A binder for this site on the REDY-like protein HapK, from Actinomycetes, had to cover a largely helical surface where nonpolar side chains lay among charged ones. Covering the former can be favorable, but it risks stripping water from the latter without supplying a hydrogen bond or counter-charge in return. The binder was a nanobody of 114 residues, numbered here sequentially along the chain, as is the target.

Target sequence: MAVSAINMFRLRPGVDAADFESFSAELDRPTCLQFDVVLDFNVYLVDDGDPAHPHVIEVMTVASWPEWEKVRDNASELRPVVSRFDELVEPGSVTTYLTRHSLLPQEI

Starting nanobody: QVQLVETGGGLVQPGGSLRLSCTASGFTSSSFAPTWYRQAPGKQRELVAVIFNYDGYTNYTDSVRGRFTISRDNTKNMVYLQMNSLKPEDTAVYYCNVAGSKSWGQGTQVTVSS

Predicted starting complex, target first:
């Protein structure tokens, strides 16, 4: 069953949005999207100025969460992704929600 | 369609050096990070190195860190892998690519043997 993982997190002090956007565009998104299990991956920058809010929200939709976990934990292509993510993202700030798509019509 | 051509492989003694080159014809601009991979016989292809186009950030798999250097020449549309202090376990076919591409060239064989 498809799962949309919603990740929310803060960037480390001194890391700006452009640093994260470059990582996302050049490495993270293309690397993840090459795997058939990854259906979609979108990145949103939180721009409301509230110091209590996350800086980034990511939504990755996968066809199977267990299959994604196997890929994430074993694919060598993801090692530099994880390493760079850890350099940019404030430790302990990641909150993840595993969700499913609502089956009700979304278009009005 | 991007065609990737790897060159510079060969036979070298342990402790030796090689420089691999990658050209990408039809490369109309990957905004994705250039990468090098390798595949030893009987093993899965593994990432060796990545370089960002935007800020030049580099990263390497642990087994090559400090010995290999990825670089690029944007004016010639070339990506390089300098391999120093080569070990027998570096023996593999080496491939260049860009992050996320499923299209592979033929690779270049590197053999490190006494």
């Amino acid at each position: 069953m498809a799962v949309s993982a919603i990740n929310m997190f803060r960037l480390r002090p001194g890391v700006d949005a452009a640093d994260f956007e470059s990582f996302s565009a050049e490495l993270d998104r293309p690397t993840c999207l090459q795997f058939d299990v990854v259906l979609d991956f979108n990145v949103y920058l939180v721009d409301d100025g509230d110091p209590a809010h996350p800086h980034v929200i990511e939504v990755m939709t996968v066809a199977s969460w267990p299959e994604w976990e196997k890929v994430r934990d074993n694919a060598s292509e993801l090692r530099p992704v994880v390493s760079r993510f850890d350099e940019l993202v404030e430790p302990g700030s990641v909150t993840t929600y595993l969700t499913r798509h609502s089956l009700l019509p979304q278009e009005i | 369609q991007v065609q990737l051509v790897e060159t510079g492989g060969g036979l070298v003694q342990p402790g030796g050096s090689l420089r691999l080159s990658c050209t990408a014809s039809g490369f109309t601009s990957s905004s994705f990070a250039p990468t090098w991979y390798r595949q030893a016989p009987g093993k899965q292809r593994e990432l060796v190195a990545v370089i960002f186009n935007y800020d030049g950030y580099t990263n390497y798999t642990d087994s090559v860190r400090g010995r290999f250097t990825i670089s690029r020449d944007n004016t010639k549309n070339m990506v390089y892998l300098q391999m120093n202090s080569l070990k027998p376990e570096d023996t593999a076919v080496y491939y260049c690519n860009v992050a996320g591409s499923k299209s592979w060239g033929q690779g270049t064989q590197v053999t490190v043997s006494s």

All structures and outcomes below are model predictions, untested by experiment.

In the starting complex, the nanobody's CDR1 and CDR2 loops met around target Glu26, and CDR2 extended to target Ser83, Arg84 and Glu87. CDR3 reached target Leu27, Pro30, Gln34 and Asp36, while framework residues lay against the target's stretch from Ser76 to Pro80. Each mutant was made from, and compared with, the best design so far, called the reference. Substituted residues always belong to the binder.

The first mutant had valine in place of Asn53 and glutamine in place of Tyr57, both in CDR2, and serine in place of Lys102 in CDR3. Together they seemed to diminish predicted affinity greatly, and no reliable binding pose emerged. Asn53 had touched target Glu26, Tyr57 had rested on target Arg84 and Glu87, and Lys102 had formed a salt bridge with target Asp36. Losing an aromatic ring and a charge may both have mattered, but the effects could not be separated.

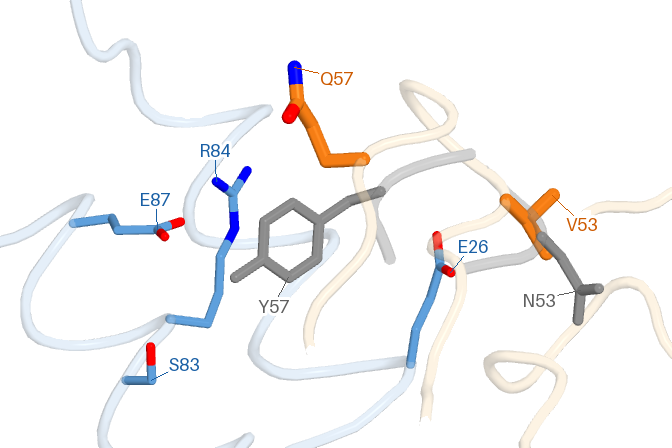
Glutamine in place of Tyr57 and valine in place of Asn53, with old side chains gray, new ones orange, and target Glu26, Ser83, Arg84 and Glu87 blue. Each close-up shows one of several predicted models, with close polar atoms joined by dashes; the text goes by what most predictions agree on, which may be fewer bonds.

Next came asparagine in place of Phe32 in CDR1, with serine in place of Tyr54 and tryptophan in place of Tyr57 in CDR2. In simulations, this mutant bound far more favorably than the reference, and replaced it. Asn32 still lay against target Pro30. Ser54 gave up the tyrosine's contact with target Ser22, but kept the backbone hydrogen bond to target Glu26 and added one from its hydroxyl. Trp57 preserved the packing on target Arg84 and Glu87 and the hydrogen bond to Glu87, while its larger ring also reached target Pro80. Both CDR2 changes were plausible contributors, although neither was tested alone.

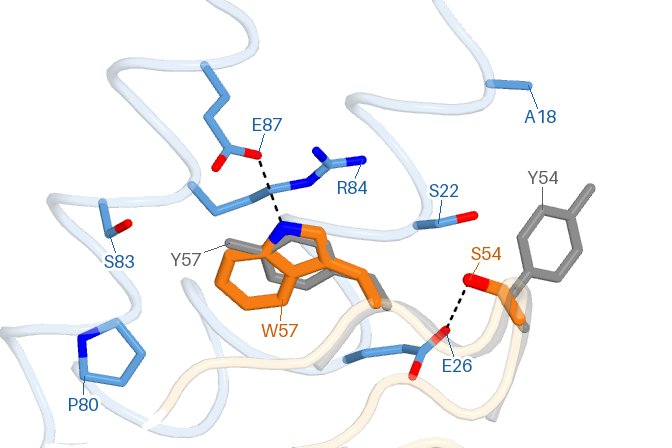
Tryptophan in place of Tyr57 and serine in place of Tyr54, with target Ser22, Glu26, Pro80, Arg84 and Glu87.

With isoleucine in place of Asn59 in CDR2, the binder was computed to bind comparably to the reference, which was retained. Asparagine had touched target Pro80 and hydrogen-bonded to target Ser83, whereas isoleucine leaned on target Arg84. In the framework, Leu47 lost its hold on target Ser76, while Gln44 and Glu46 picked up contacts there. Gains and losses apparently balanced.

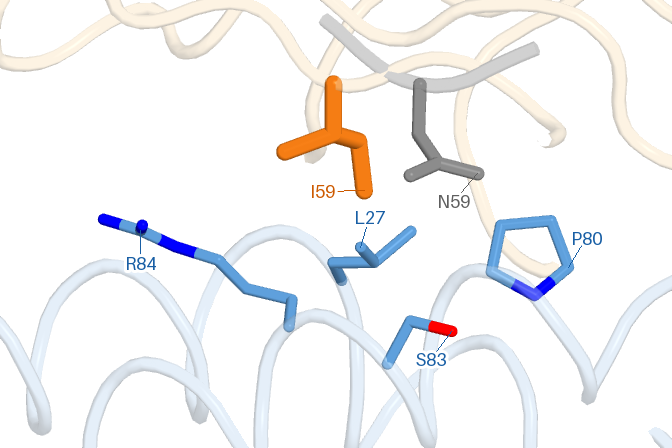
Isoleucine in place of Asn59, with target Leu27, Pro80, Ser83 and Arg84.

Lysine in place of Ala33 in CDR1, combined with histidine in place of Gly100 and tyrosine in place of Lys102 in CDR3, seemed to weaken predicted binding severely. The complex could not be modelled with confidence. Ala33 had sat against target Glu26, joined to it backbone to backbone, and Gly100 had only grazed target Pro30, Thr31 and Gln34. Added bulk at either place, or loss of the salt bridge from Lys102, could have been responsible.

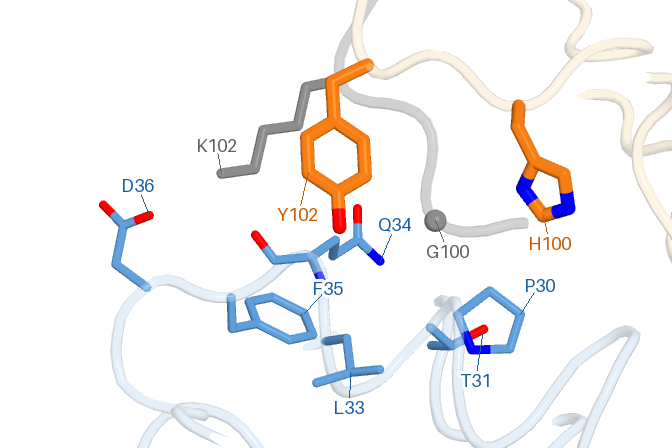
Tyrosine in place of Lys102 and histidine in place of Gly100, laid onto the earlier design's pose, with target Pro30, Thr31, Gln34 and Asp36.

In simulations, the mutant with only tyrosine in place of Ala33 bound far less favorably than the reference and found no dependable pose. A hydrogen bond between backbones, like that from Ala33 to target Glu26, requires the two chains to approach closely. The alanine's methyl group allowed this, whereas an aromatic ring probably did not fit.

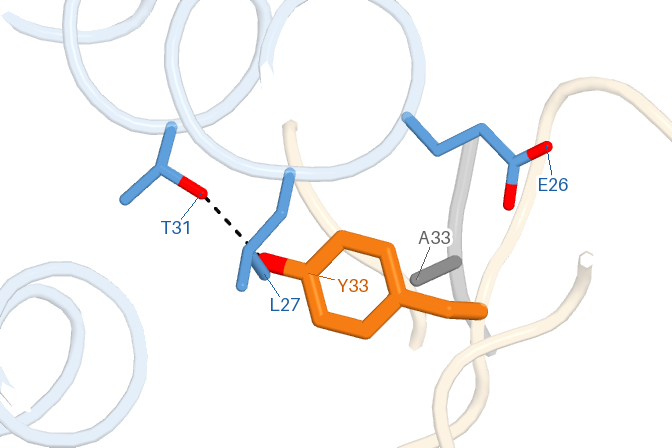
Tyrosine in place of Ala33, with target Glu26, Leu27 and Thr31.

Computationally, the binder carrying tryptophan in place of Asp55 in CDR2 bound very unfavorably compared with the reference, and its placement was uncertain. Asp55 had formed a salt bridge with target Arg84. An indole can stack on arginine but cannot neutralize it, so the lost charge, the extra bulk, or both may explain the result.

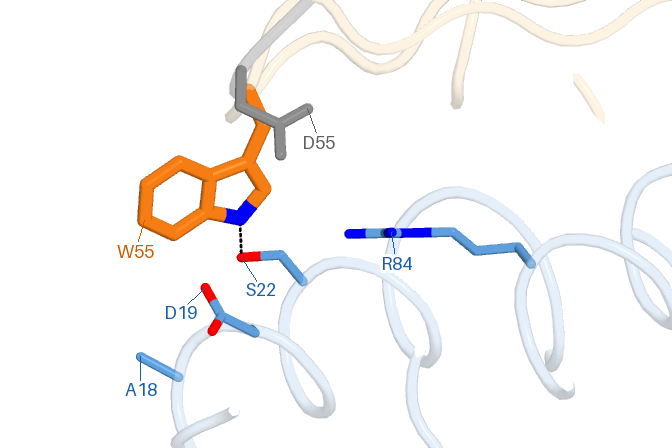
Tryptophan in place of Asp55, with target Ala18, Asp19, Ser22 and Arg84.

Leucine in place of Ser31 in CDR1 seemed to diminish predicted affinity. Serine had brushed target Ala25 and Glu26, and leucine brushed only Glu26, while framework Tyr37 gained a contact with target Glu77. These shifts did not explain the decline, although a nonpolar side chain with almost nothing to cover would have offered little benefit.

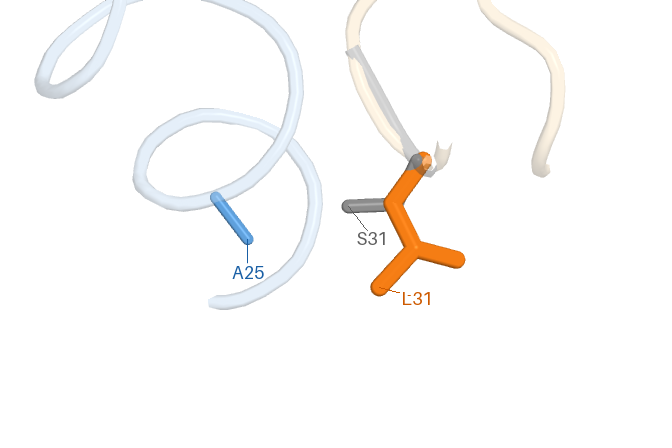
Leucine in place of Ser31, with target Ala25.

The mutant with isoleucine in place of Val50 in CDR2 was modelled to bind about as favorably as the reference, and was not carried forward. The slightly longer side chain exchanged target Pro80 for target Leu27, one nonpolar partner for another. Binder Leu47 lost contact with target Ser76 and Glu77, and binder Asp55 came near the like charge of target Asp19, with no clear net cost.

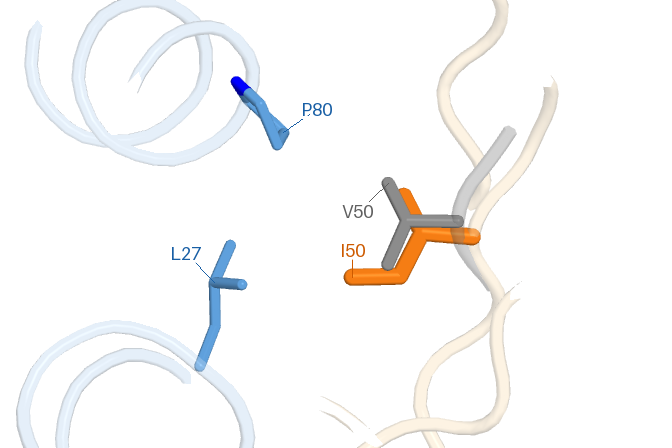
Isoleucine in place of Val50, with target Leu27 and Pro80.

With threonine in place of Ala33, computed binding was much poorer than that of the reference. Threonine hydrogen-bonded to the backbone of target Glu26, but the alanine's backbone-to-backbone bond and its packing were gone. Binder Asn32 also slipped off target Pro30, and binder Phe52 moved from target Arg84 toward Ser22. Even a small, branched side chain was apparently enough to disturb this close fit.

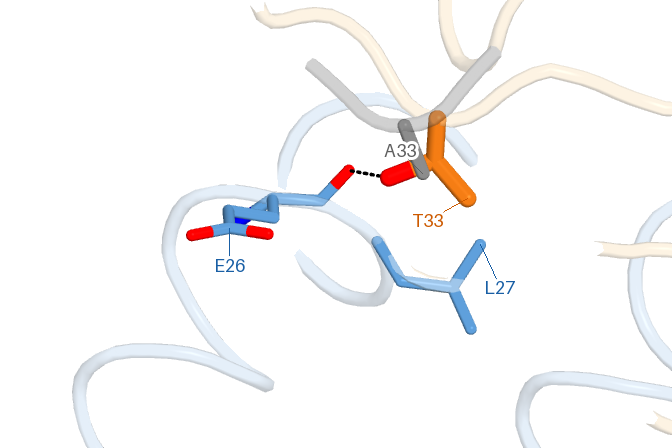
Threonine in place of Ala33, with target Glu26 and Leu27.

Histidine in place of Ala33, lysine in place of Asn53 and asparagine in place of Lys102 seemed jointly to lower predicted affinity sharply, leaving no trustworthy pose. The original residues had bonded to target Glu26 through their backbones or, for Lys102, held target Gln34 and Asp36. Crowding at position 33 could have sufficed, judging from tyrosine and threonine, so this mutant said little about the other substitutions.

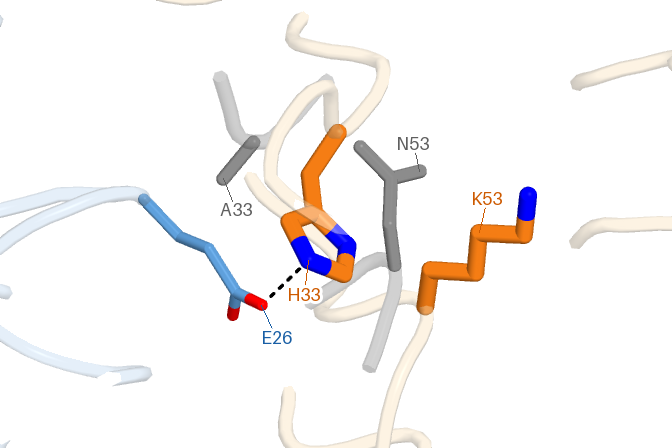
Histidine in place of Ala33 and lysine in place of Asn53, with target Glu26.

In simulations, the mutant with methionine in place of Trp57 bound far less favorably than the reference. Tryptophan had spread across target Pro80, Arg84 and Glu87 and hydrogen-bonded to Glu87, whereas methionine scarcely reached Arg84. Binder Leu47 and Val50 also lost their contacts with target Ser76 and Pro80, respectively. Nonpolar character alone was apparently insufficient, suggesting that this patch preferred a broad ring bearing a hydrogen-bond donor.

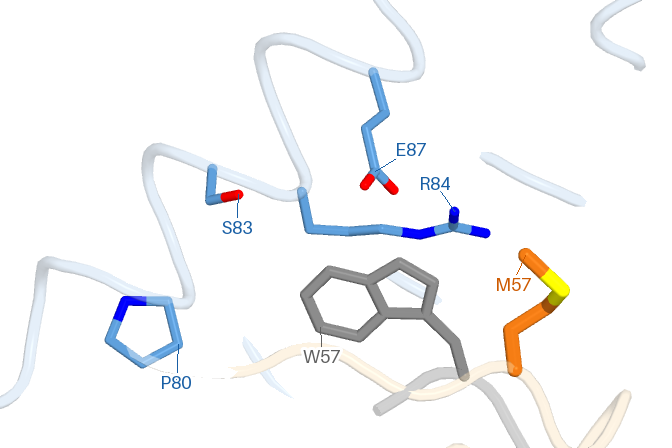
Methionine in place of Trp57, with target Pro80, Ser83, Arg84 and Glu87.

Computationally, the binder carrying arginine in place of Asn53 bound favorably compared with the reference, and became the new one. The backbone hydrogen bond to target Glu26 persisted, and no salt bridge appeared. Binder Tyr37 regained target Glu77, but it had done so in poorer mutants too. The contacts therefore left the gain unexplained. Longer-range attraction to the acidic surface was possible, though the lysine tried here had not offset its companion substitutions.

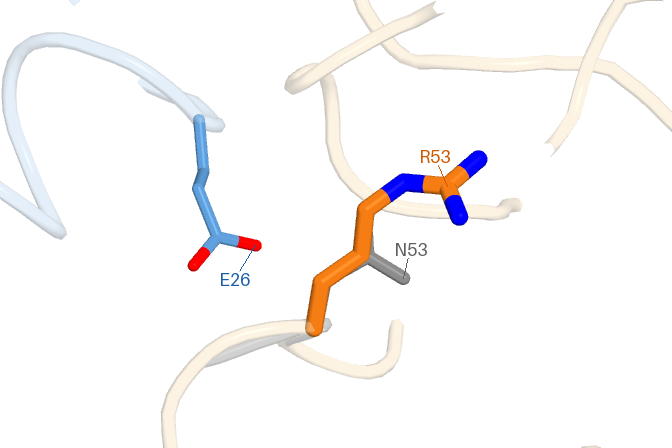
Arginine in place of Asn53, with target Glu26.

Glycine in place of Ala33, threonine in place of Ser54 and aspartate in place of Asn59 seemed to reduce predicted affinity greatly, and no convincing pose was found. Glycine could not have crowded target Glu26, but it removed the methyl that packed there and may have loosened the loop. Threonine added a branch beside the hydroxyl that had bonded to Glu26, and aspartate put a charge near target Pro80 and Ser83. No single cause could be assigned.

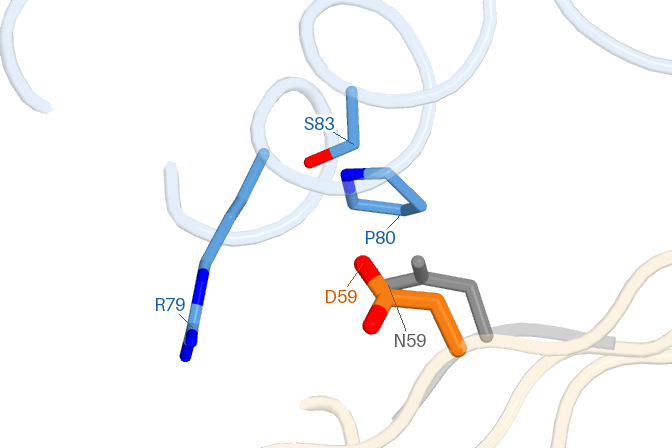
Aspartate in place of Asn59, with target Arg79, Pro80 and Ser83.

The mutant with glycine in place of Asn59 was predicted to bind less favorably than the reference. Asparagine's contacts with target Pro80 and Ser83 vanished, and glycine made no lasting ones of its own. Binder Leu47 and Val50 lost contacts as well, but they had done so with isoleucine at this position too. The comparison suggested that position 59 needed a side chain that reached the helix, though not necessarily a hydrogen bond.

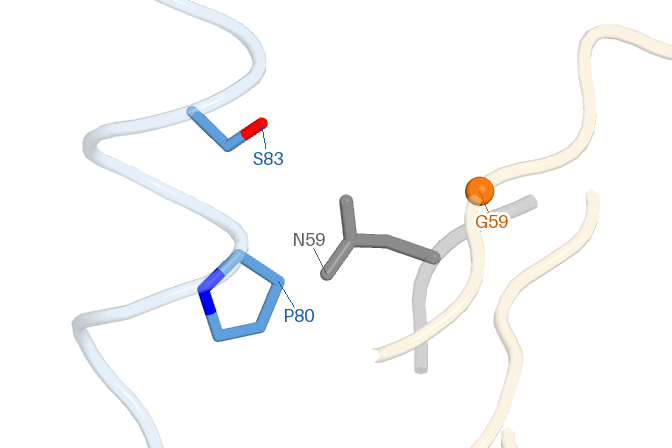
Glycine in place of Asn59, with target Pro80 and Ser83.

With tyrosine in place of Asn32, arginine in place of Ala33 and tyrosine in place of Asp55, the binder was computed to bind far worse than the reference, with no well-defined pose. These substitutions enlarged the residues touching target Pro30 and Glu26 and removed the charge paired with target Arg84. Large side chains at positions 33 and 55 had each been damaging alone, so Tyr32 could not be judged.

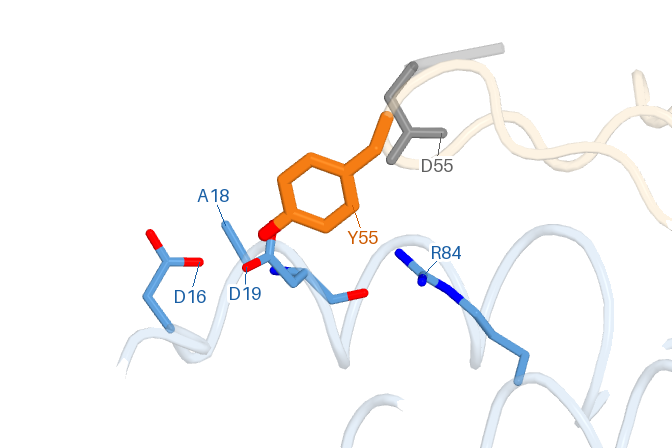
Tyrosine in place of Asp55, laid onto the earlier design's pose, with target Asp16, Ala18, Asp19 and Arg84.

Leucine in place of Phe52 in CDR2 seemed to enhance predicted affinity, and this mutant became the reference. Phenylalanine had touched target Phe23, Glu26, Leu27 and Arg84. Leucine kept only Glu26 and Leu27, while neighboring binder Arg53 now packed against Glu26. Perhaps the smaller side chain let the loop settle more comfortably, since the gain came despite its narrower reach.

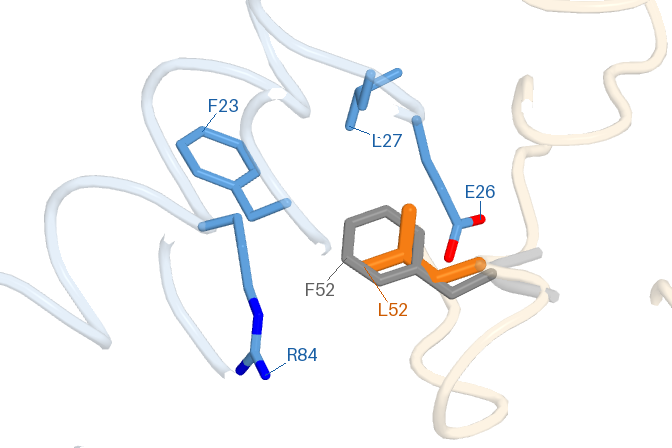
Leucine in place of Phe52, with target Phe23, Glu26, Leu27 and Arg84.

In simulations, the mutant with aspartate in place of Ala99 in CDR3 bound far less favorably than the reference. Alanine had nestled against target Leu27 and Pro30, whereas aspartate made no persistent contact, and binder Lys102 let go of target Gln34. A carboxylate is costly to bury against nonpolar groups, which probably drove this part of the loop away.

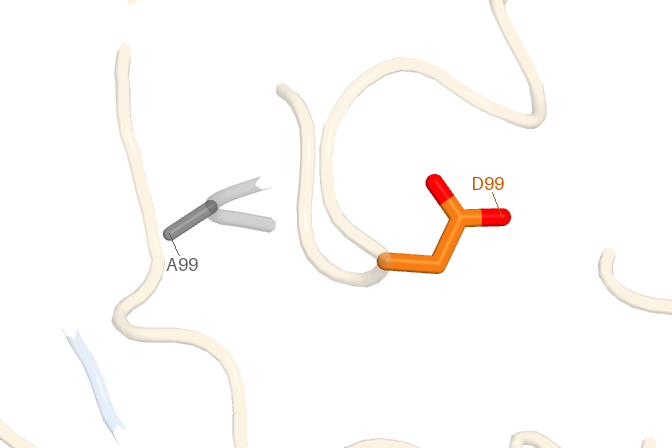
Aspartate in place of Ala99, with the old binder laid onto the new pose and no target residue close enough to be drawn.

The best design overall carried asparagine in place of Phe32, leucine in place of Phe52, arginine in place of Asn53, serine in place of Tyr54 and tryptophan in place of Tyr57. It was predicted to bind far more favorably than the starting nanobody, with a confidently modelled interface.

Final sequence: QVQLVETGGGLVQPGGSLRLSCTASGFTSSSNAPTWYRQAPGKQRELVAVILRSDGWTNYTDSVRGRFTISRDNTKNMVYLQMNSLKPEDTAVYYCNVAGSKSWGQGTQVTVSS

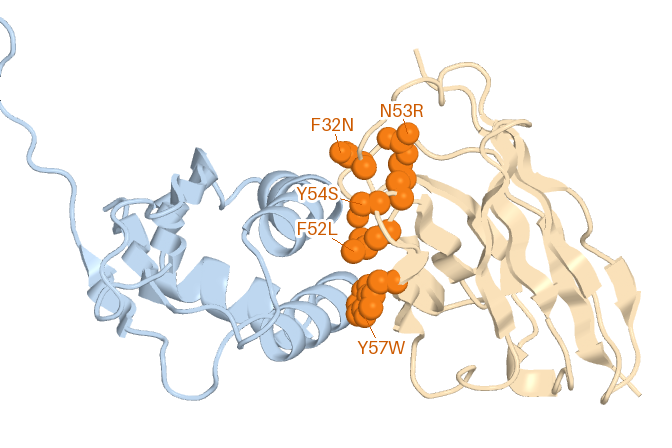
The whole final complex, with the target pale blue, the binder pale orange, and side chains that differ from the start as orange spheres.

The predictions favored a close fit around target Glu26, with alanine at binder position 33, leucine over phenylalanine at 52, and arginine over asparagine at 53. Serine at 54 added a hydrogen bond there, though its benefit was never isolated. Against the opposite helix, they favored a broad aromatic donor at 57, with tryptophan covering target Pro80, Arg84 and Glu87, and aspartate at 55 to pair with Arg84. Position 50 accepted valine or isoleucine, and 59 accepted asparagine or isoleucine. In CDR3, they favored small, nonpolar Ala99 against target Leu27 and Pro30. Lys102 paired with target Asp36, but was only ever replaced alongside other residues.

The changes to avoid, by these predictions, were anything larger than alanine at 33, a bulky aromatic at 55, a flexible chain in place of the ring at 57, and a negative charge at 99. Glycine at 59 and leucine at 31 carried smaller predicted costs.